Engineer: The target is a cupin domain-containing protein from Cellulomonas.

Target sequence: MVDDTFGAMACWLDPGTRTSPDEHNQRELVIVQDGAGTIESDGVVELLAAGDVLLIERGHPHVLEASATGLTWLSVYWPRVEVPA

Starting minibinder: MRAIEFELEVEIETDEPLSLEAFEEILMEALKKGRIENVDLEKEDEITIDVVVTYGGRPIRVRLRLRRVRR

Here is the predicted structure of the unmutated complex.
């Protein structure tokens, strides 16, 4: 049995807005709950829709942007406390 | 942007160490099968999801517990 604790953050992004650029020494899963948008990570742009799950690798810069309907997601990231590279 | 912080505990029933790659695939499958996108994270302080996923042709039980962080 493997048992571990992760950080998680539920986020609500206003329509047509973007997050600040983020980059961290943690892997992160983005689970889209509602709305639509894009994620730009390491020069690649991908579409996001409700039900999508996507992995952001350690150290990859990323920016999420909400469509006109807004974007809601849960981020799950590990380790919970970022370890210096 | 509005954000609510949670702590997620992941329990995977296995007798052997998992590679990071295997762990990630199992976690992603569990989150999808558990339909976590349908949970009202704004209103719930604690959510437990218990699912069985298939990895490498084997059933693996996963429990996900999300608890809202309090100060």
């Amino acid at each position: 049995m493997v048992d571990d604790t992760f950080g998680a953050m539920a986020c609500w992004l206003d329509p047509g807005t973007r997050t600040s650029p983020d980059e961290h020494n943690q892997r992160e899963l983005v689970i889209v709950q509602d709305g639509a948008g894009t994620i730009e990570s390491d020069g690649v742009v991908e579409l996001l829709a409700a039900g999508d799950v996507l992995l952001i690798e350690r150290g990859h810069p990323h920016v999420l942007e909400a469509s006109a309907t807004g974007l809601t997601w849960l981020s799950v990231y590990w380790p919970r406390v970022e370890v210096p590279a | 942007m509005r954000a609510i912080e949670f702590e997620l505990e992941v329990e995977i029933e296995t007798d052997e160490p998992l590679s990071l790659e295997a762990f990630e695939e199992i976690l992603m499958e569990a989150l999808k099968k558990g339909r976590i996108e349908n949970v009202d994270l704004e209103k719930e302080d604690e959510i437990t999801i218990d699912v069985v996923v298939t990895y490498g042709g084997r059933p693996i039980r996963v429990r996900l517990r999300l608890r809202r962080v309090r100060r």

Analyst: All structures and effects on binding here are computed, not measured.

Engineer: Which binds more strongly, F6Y/E13D or the starting design?

Analyst: Neither; they are predicted to be equivalent. Binder Tyr6 keeps the backbone hydrogen bond to target Ala8 but loses contact with Ala10. Binder position 13 hardly engages either way. The start remains the working design.

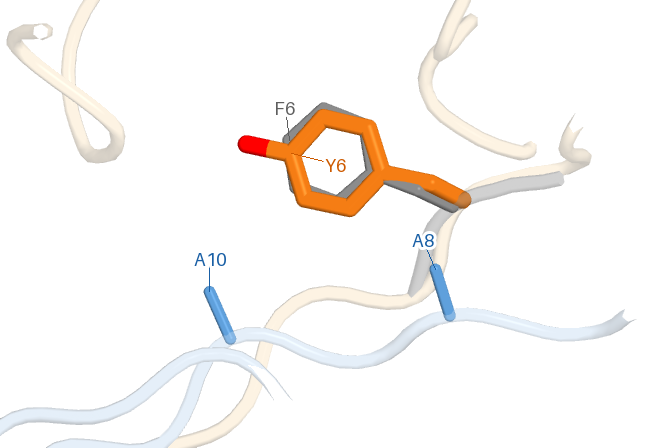
F6Y beside target Ala8 and Ala10, with the old side chain gray, the new one orange and target residues blue. Here and below, any dashes link polar atoms that lie close in one sampled model; the text follows the consensus of the predictions, so the two can differ.

Engineer: Does I4W/E24D improve binding, or is it a liability?

Analyst: It is predicted to be neutral. Binder Trp4 rests on target Trp12, as isoleucine does. The shorter Asp24 gives up packing against target Arg27 and Trp78 but retains the Arg27 salt bridge.

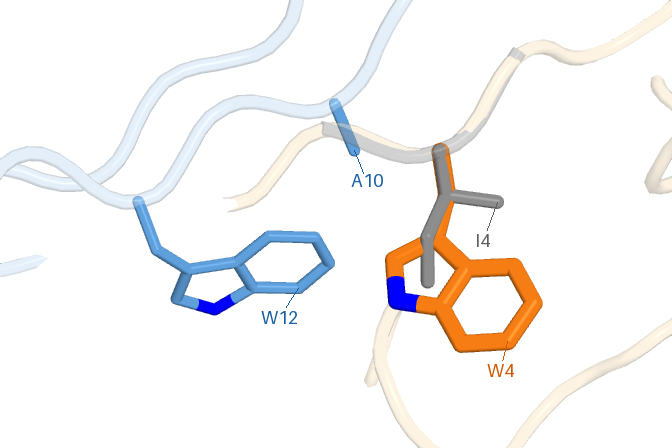
I4W beside target Ala10 and Trp12.

Engineer: Is the binder worse after E11L?

Analyst: No, predicted binding is about the same. Leucine removes a negative charge near target Asp3 and adds contact with target Met1, so that repulsion probably costs little.

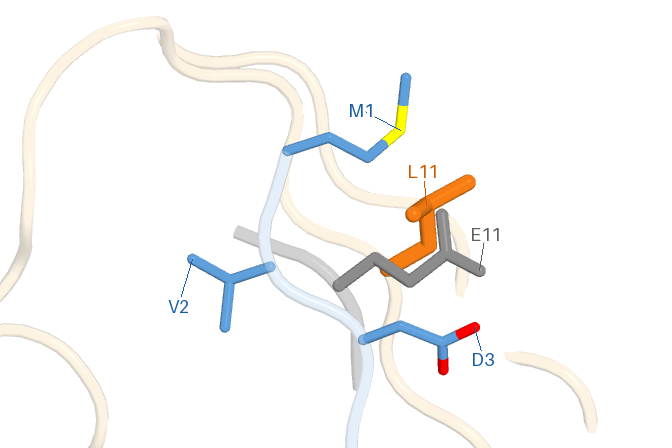
E11L with target Met1, Val2 and Asp3.

Engineer: True or false: E37A would outperform the working design.

Analyst: False, the two are expected to tie. Binder Glu37 lies against target Gln33 and Gly51, whereas alanine only grazes that area. This loop side chain seems dispensable.

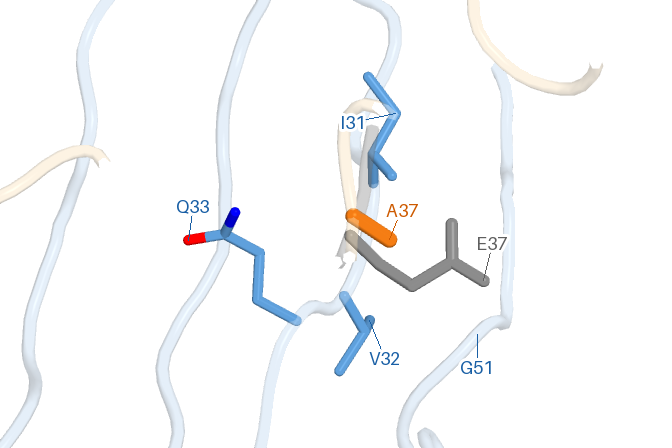
E37A near target Ile31, Val32, Gln33 and Gly51.

Engineer: Is E5A/L20P harmful or helpful?

Analyst: Neither, by prediction. Binder Ala5 still reaches target Met9. Pro20 loses leucine's contact with target Arg27, with no evident net cost.

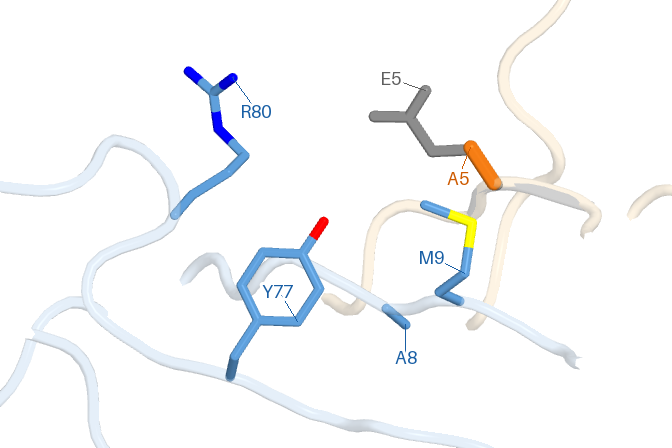
E5A with target Ala8, Met9, Tyr77 and Arg80.

Engineer: Is it correct that E42H outperforms the working design?

Analyst: Incorrect; modelled performance is on par. Either side chain leans on target Trp12. Elsewhere, binder Glu24 gains a hydrogen bond to target Trp78, while binder Glu7 loses its salt bridge to target Arg80.

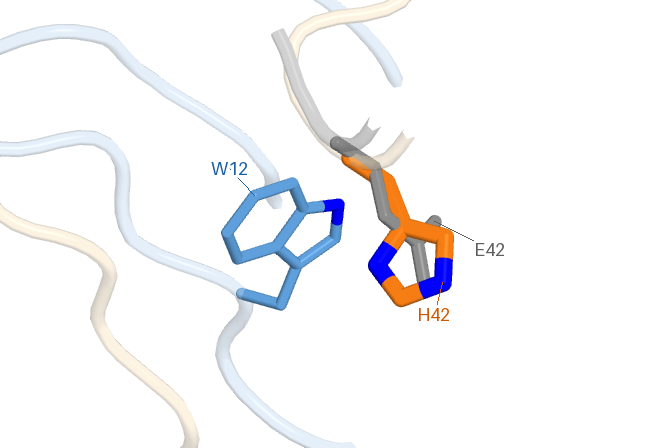
E42H beside target Trp12.

Engineer: How does E13R rank against the working design?

Analyst: They look equivalent in the predictions. Both residues merely brush target Met1, which may be why reversing the charge matters so little. The working design is still the starting sequence.

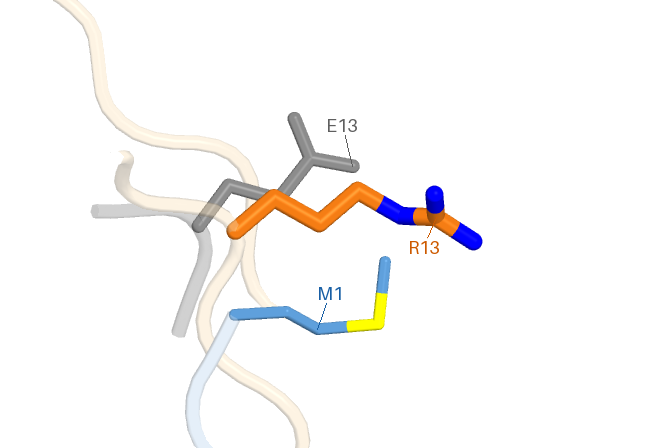
E13R beside target Met1.

Engineer: Is I4V/E24T an improvement or a liability?

Analyst: It improves predicted binding, and both substitutions enter the working design. Binder Val4 preserves the backbone bond to target Ala10 and the contact with Trp12. Thr24 leaves target Arg27 and Trp78 for Leu55, while binder Phe23 now meets Trp78. A compact residue may let the helix settle better despite the lost salt bridge, though this candidate doesn't separate the two substitutions.

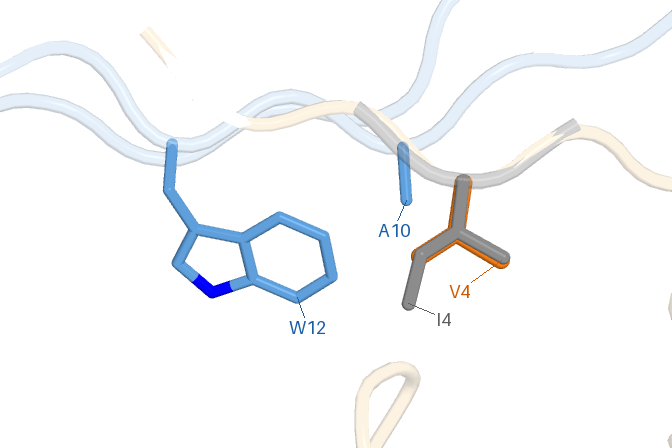
I4V beside target Ala10 and Trp12.

Engineer: Does T24W make it a worse binder?

Analyst: Yes, it is predicted to bind worse, so Thr24 stays. Tryptophan keeps target Leu55 and adds Phe6, Arg27, Leu29 and Trp78, but binder Phe23 loses its hold on Trp78. The large ring may disturb its neighbours' fit, outweighing the extra contacts.

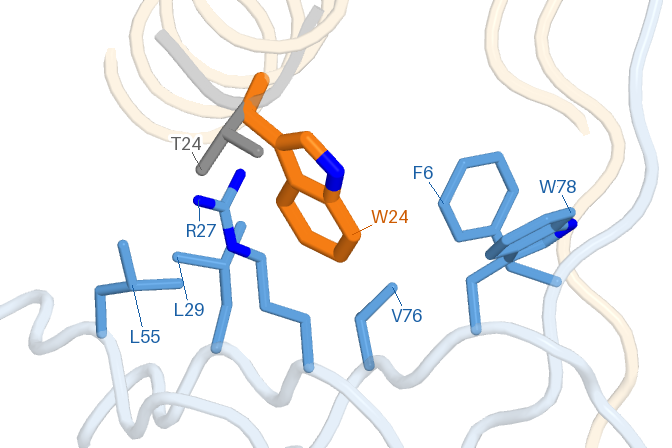
T24W among target Phe6, Arg27, Leu29, Leu55, Val76 and Trp78.

Engineer: True or false: M1F/E5K would beat the working design.

Analyst: False, it is expected to underperform. Binder Phe1 keeps target Leu13 and trades Trp73 for Cys11. Lys5 still touches target Met9 but cannot form the salt bridge that Glu5 now makes with target Arg80. Either substitution could be responsible.

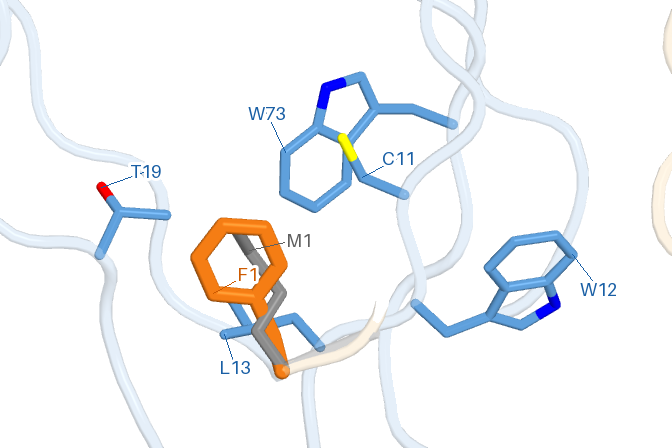
M1F near target Cys11, Trp12, Leu13, Thr19 and Trp73.

Engineer: Is E5V/F6L/E7D/T24V harmful or helpful?

Analyst: Harmful, according to the predictions. Binder Val5 and Ala3 loosen from target Met9, although Leu6 now reaches it. Asp7 loses target Arg80, and Val24 shifts from target Leu55 to Trp78. Poorer packing along the binder's first strand is a plausible cause, but no single substitution can be blamed.

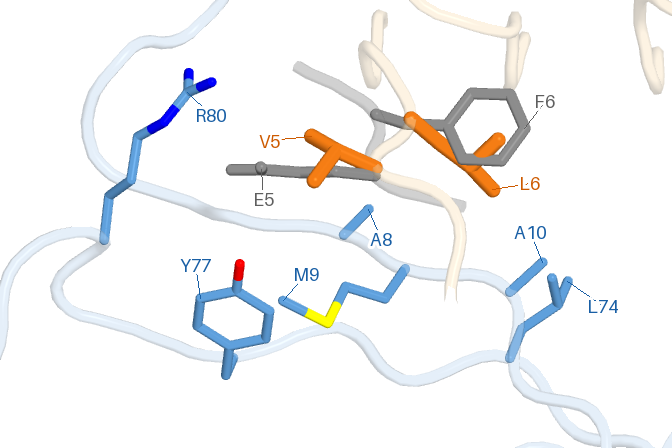
F6L and E5V with target Ala8, Met9, Ala10, Leu74, Tyr77 and Arg80.

Engineer: Is it correct to say E5Q/L27M outperforms the working design?

Analyst: Incorrect; computed binding is on par. Binder Gln5 loses the salt bridge to target Arg80. Met27 only skims target Leu29 and Val76, where leucine sits against Leu29 and Trp78. The contacts don't explain why these losses are tolerated.

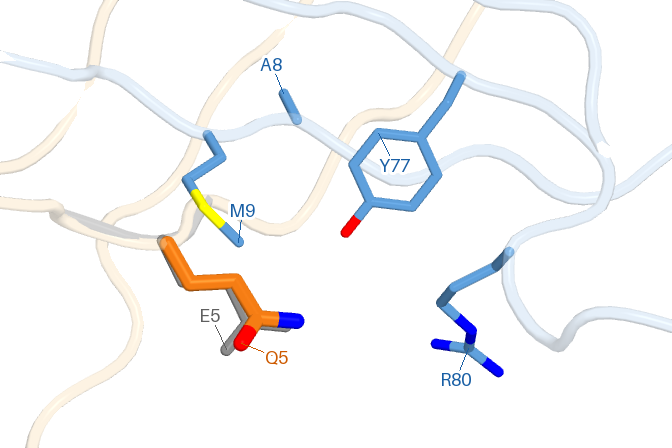
E5Q with target Ala8, Met9, Tyr77 and Arg80.

Engineer: Which binds more strongly, V4I/E37P or the working design?

Analyst: Neither, as modelled. Binder Ile4 makes the same contacts as valine, and Pro37 loses a backbone hydrogen bond to target Gln33. Restoring isoleucine without a net penalty hints that E24T drives the earlier gain, though the proline clouds the comparison.

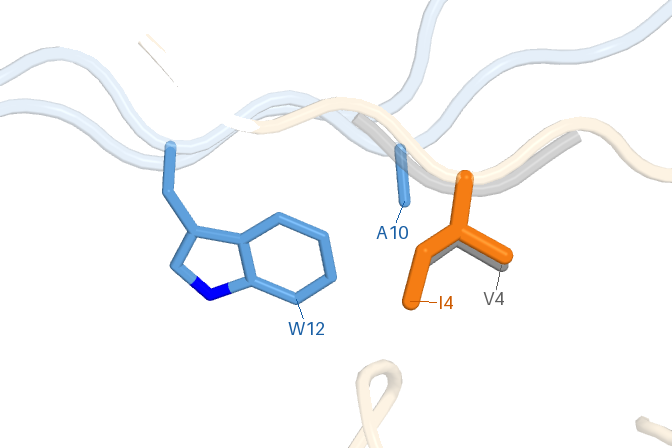
V4I beside target Ala10 and Trp12.

Engineer: Does A3E/E7R/L27Y/V39I improve binding, or is it a liability?

Analyst: It's a predicted liability. Binder Arg7 puts a positive charge beside target Arg80. Tyr27 leaves target Leu29 for Phe6 and Val76, while binder Phe23 and Thr24 lose contacts. Glu3 adds target Cys11, and Ile39 keeps its backbone bond to target Gln33. Charge repulsion and a crowded helix face are both possible causes.

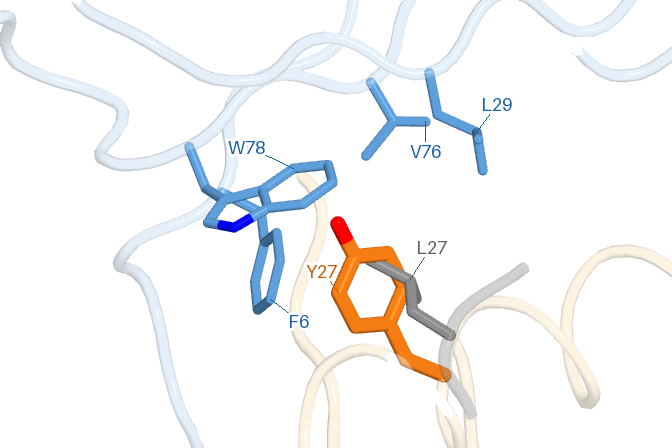
L27Y among target Phe6, Leu29, Val76 and Trp78.

Engineer: Is the binder worse after F6N/L66D?

Analyst: Yes, predicted binding is far worse. In the working design, binder Phe6 lies against target Ala8, and binder Leu66 against target Leu74. The candidate cannot be placed reliably, so its contacts are unknown. Putting polar or charged groups at these hydrophobic sites may disrupt the interface or the binder's own fold.

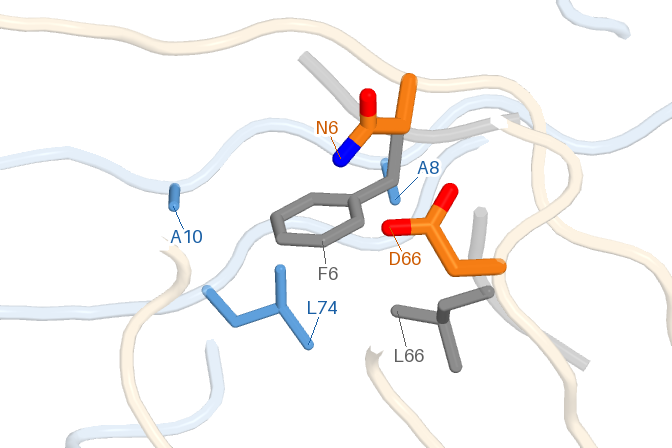
F6N/L66D with target Ala8, Ala10 and Leu74.

Engineer: True or false: M28Y would outperform the working design.

Analyst: True, it is predicted to, and Tyr28 is carried forward. Methionine contacts target Leu29 and Val53. Tyrosine keeps Val53, reaches Ile31 and hydrogen-bonds to the backbone of target Gly51. A hydrophobic ring with a polar tip seems to suit this patch, although neighbouring contacts also rearrange.

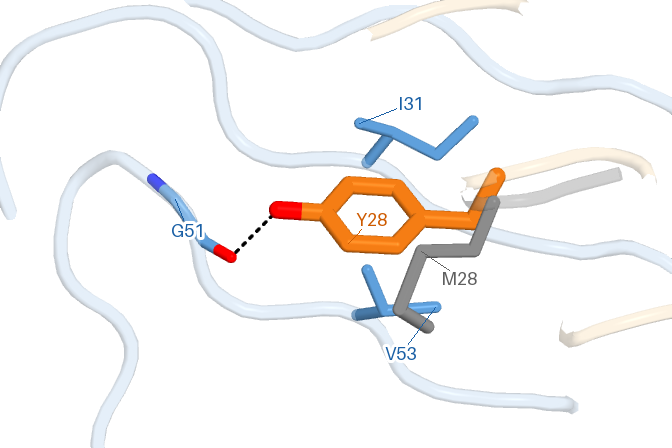
M28Y near target Ile31, Gly51 and Val53, with the old binder laid onto the new pose.

Engineer: Is E5F/F6M/L18Y/E37R harmful or helpful?

Analyst: Very harmful, by prediction. Binder Phe5 cannot make the hydrogen bond that Glu5 now forms with target Tyr77. Binder Ala3 also loses target Met9, and Glu7 its salt bridge to target Arg80. Met6 gains contacts, Arg37 meets target Gly51, and Tyr18 stays off the interface. The first strand may sit less well, but the cause isn't isolated.

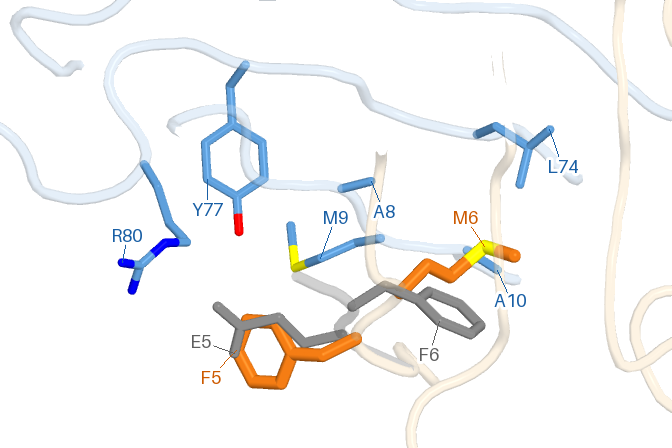
F6M and E5F with target Ala8, Met9, Ala10, Leu74, Tyr77 and Arg80.

Engineer: Is it correct that L20E/E21D/Y28R/L41F outperforms the working design?

Analyst: Correct; it is predicted to bind better, and all four are kept. Binder Glu20 gives up leucine's contact with target Leu55 but forms a salt bridge to Arg58 and a hydrogen bond to Trp78. Asp21 pairs with target Arg27, where glutamate has no lasting contact. Arg28 lies along target Leu29 and Val53, bonding to the backbone of Val53 instead of Gly51. Phe41 extends leucine's contacts with target Ala10 and Trp12 to Gln33 and Leu74. Matched charges and fuller packing probably help, but their shares are unknown.

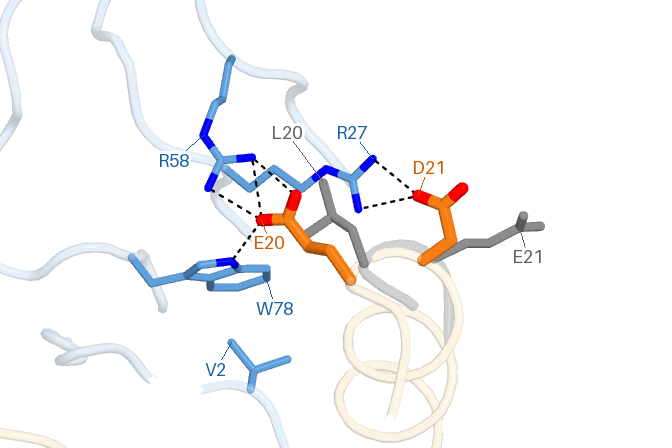
L20E and E21D near target Val2, Arg27, Arg58 and Trp78, with the old binder laid onto the new pose.

Engineer: Which design is best overall?

Analyst: The one carrying I4V/L20E/E21D/E24T/M28R/L41F. It is predicted to bind far better than the start, with a confidently modelled interface.

Its sequence: MRAVEFELEVEIETDEPLSEDAFTEILREALKKGRIENVDFEKEDEITIDVVVTYGGRPIRVRLRLRRVRR

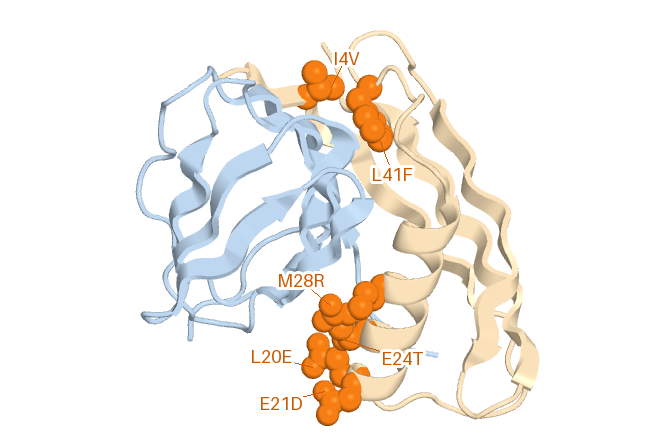
The final complex, with the target pale blue, the binder pale orange and side chains that differ from the start as orange spheres.

Engineer: What does this target want from a binder?

Analyst: The predictions favor a strand whose Arg2, Val4, Phe6 and Leu8 pair backbone to backbone with target Trp12, Ala10, Ala8 and Phe6, with binder Glu7 facing target Arg80.

On the binder's helix, they favor hydrophobic Phe23, Leu27 and Leu31 against the target surface around Leu29 and Trp78, a compact threonine at 24, and a side chain at 28 that both covers target Val53 and hydrogen-bonds to nearby backbone. Acids at binder 20 and 21, facing target Arg58 and Arg27, are favored as part of a group with Arg28 and the aromatic loop residue Phe41.

Binder positions 11, 13, 37 and 42 tolerate the single substitutions tried. The predictions argue against tryptophan at 24 and, with less certainty because the substitutions come in groups, against positive charge at 5 or 7, tyrosine at 27, and losing the hydrophobic side chains at 6 and 66 together.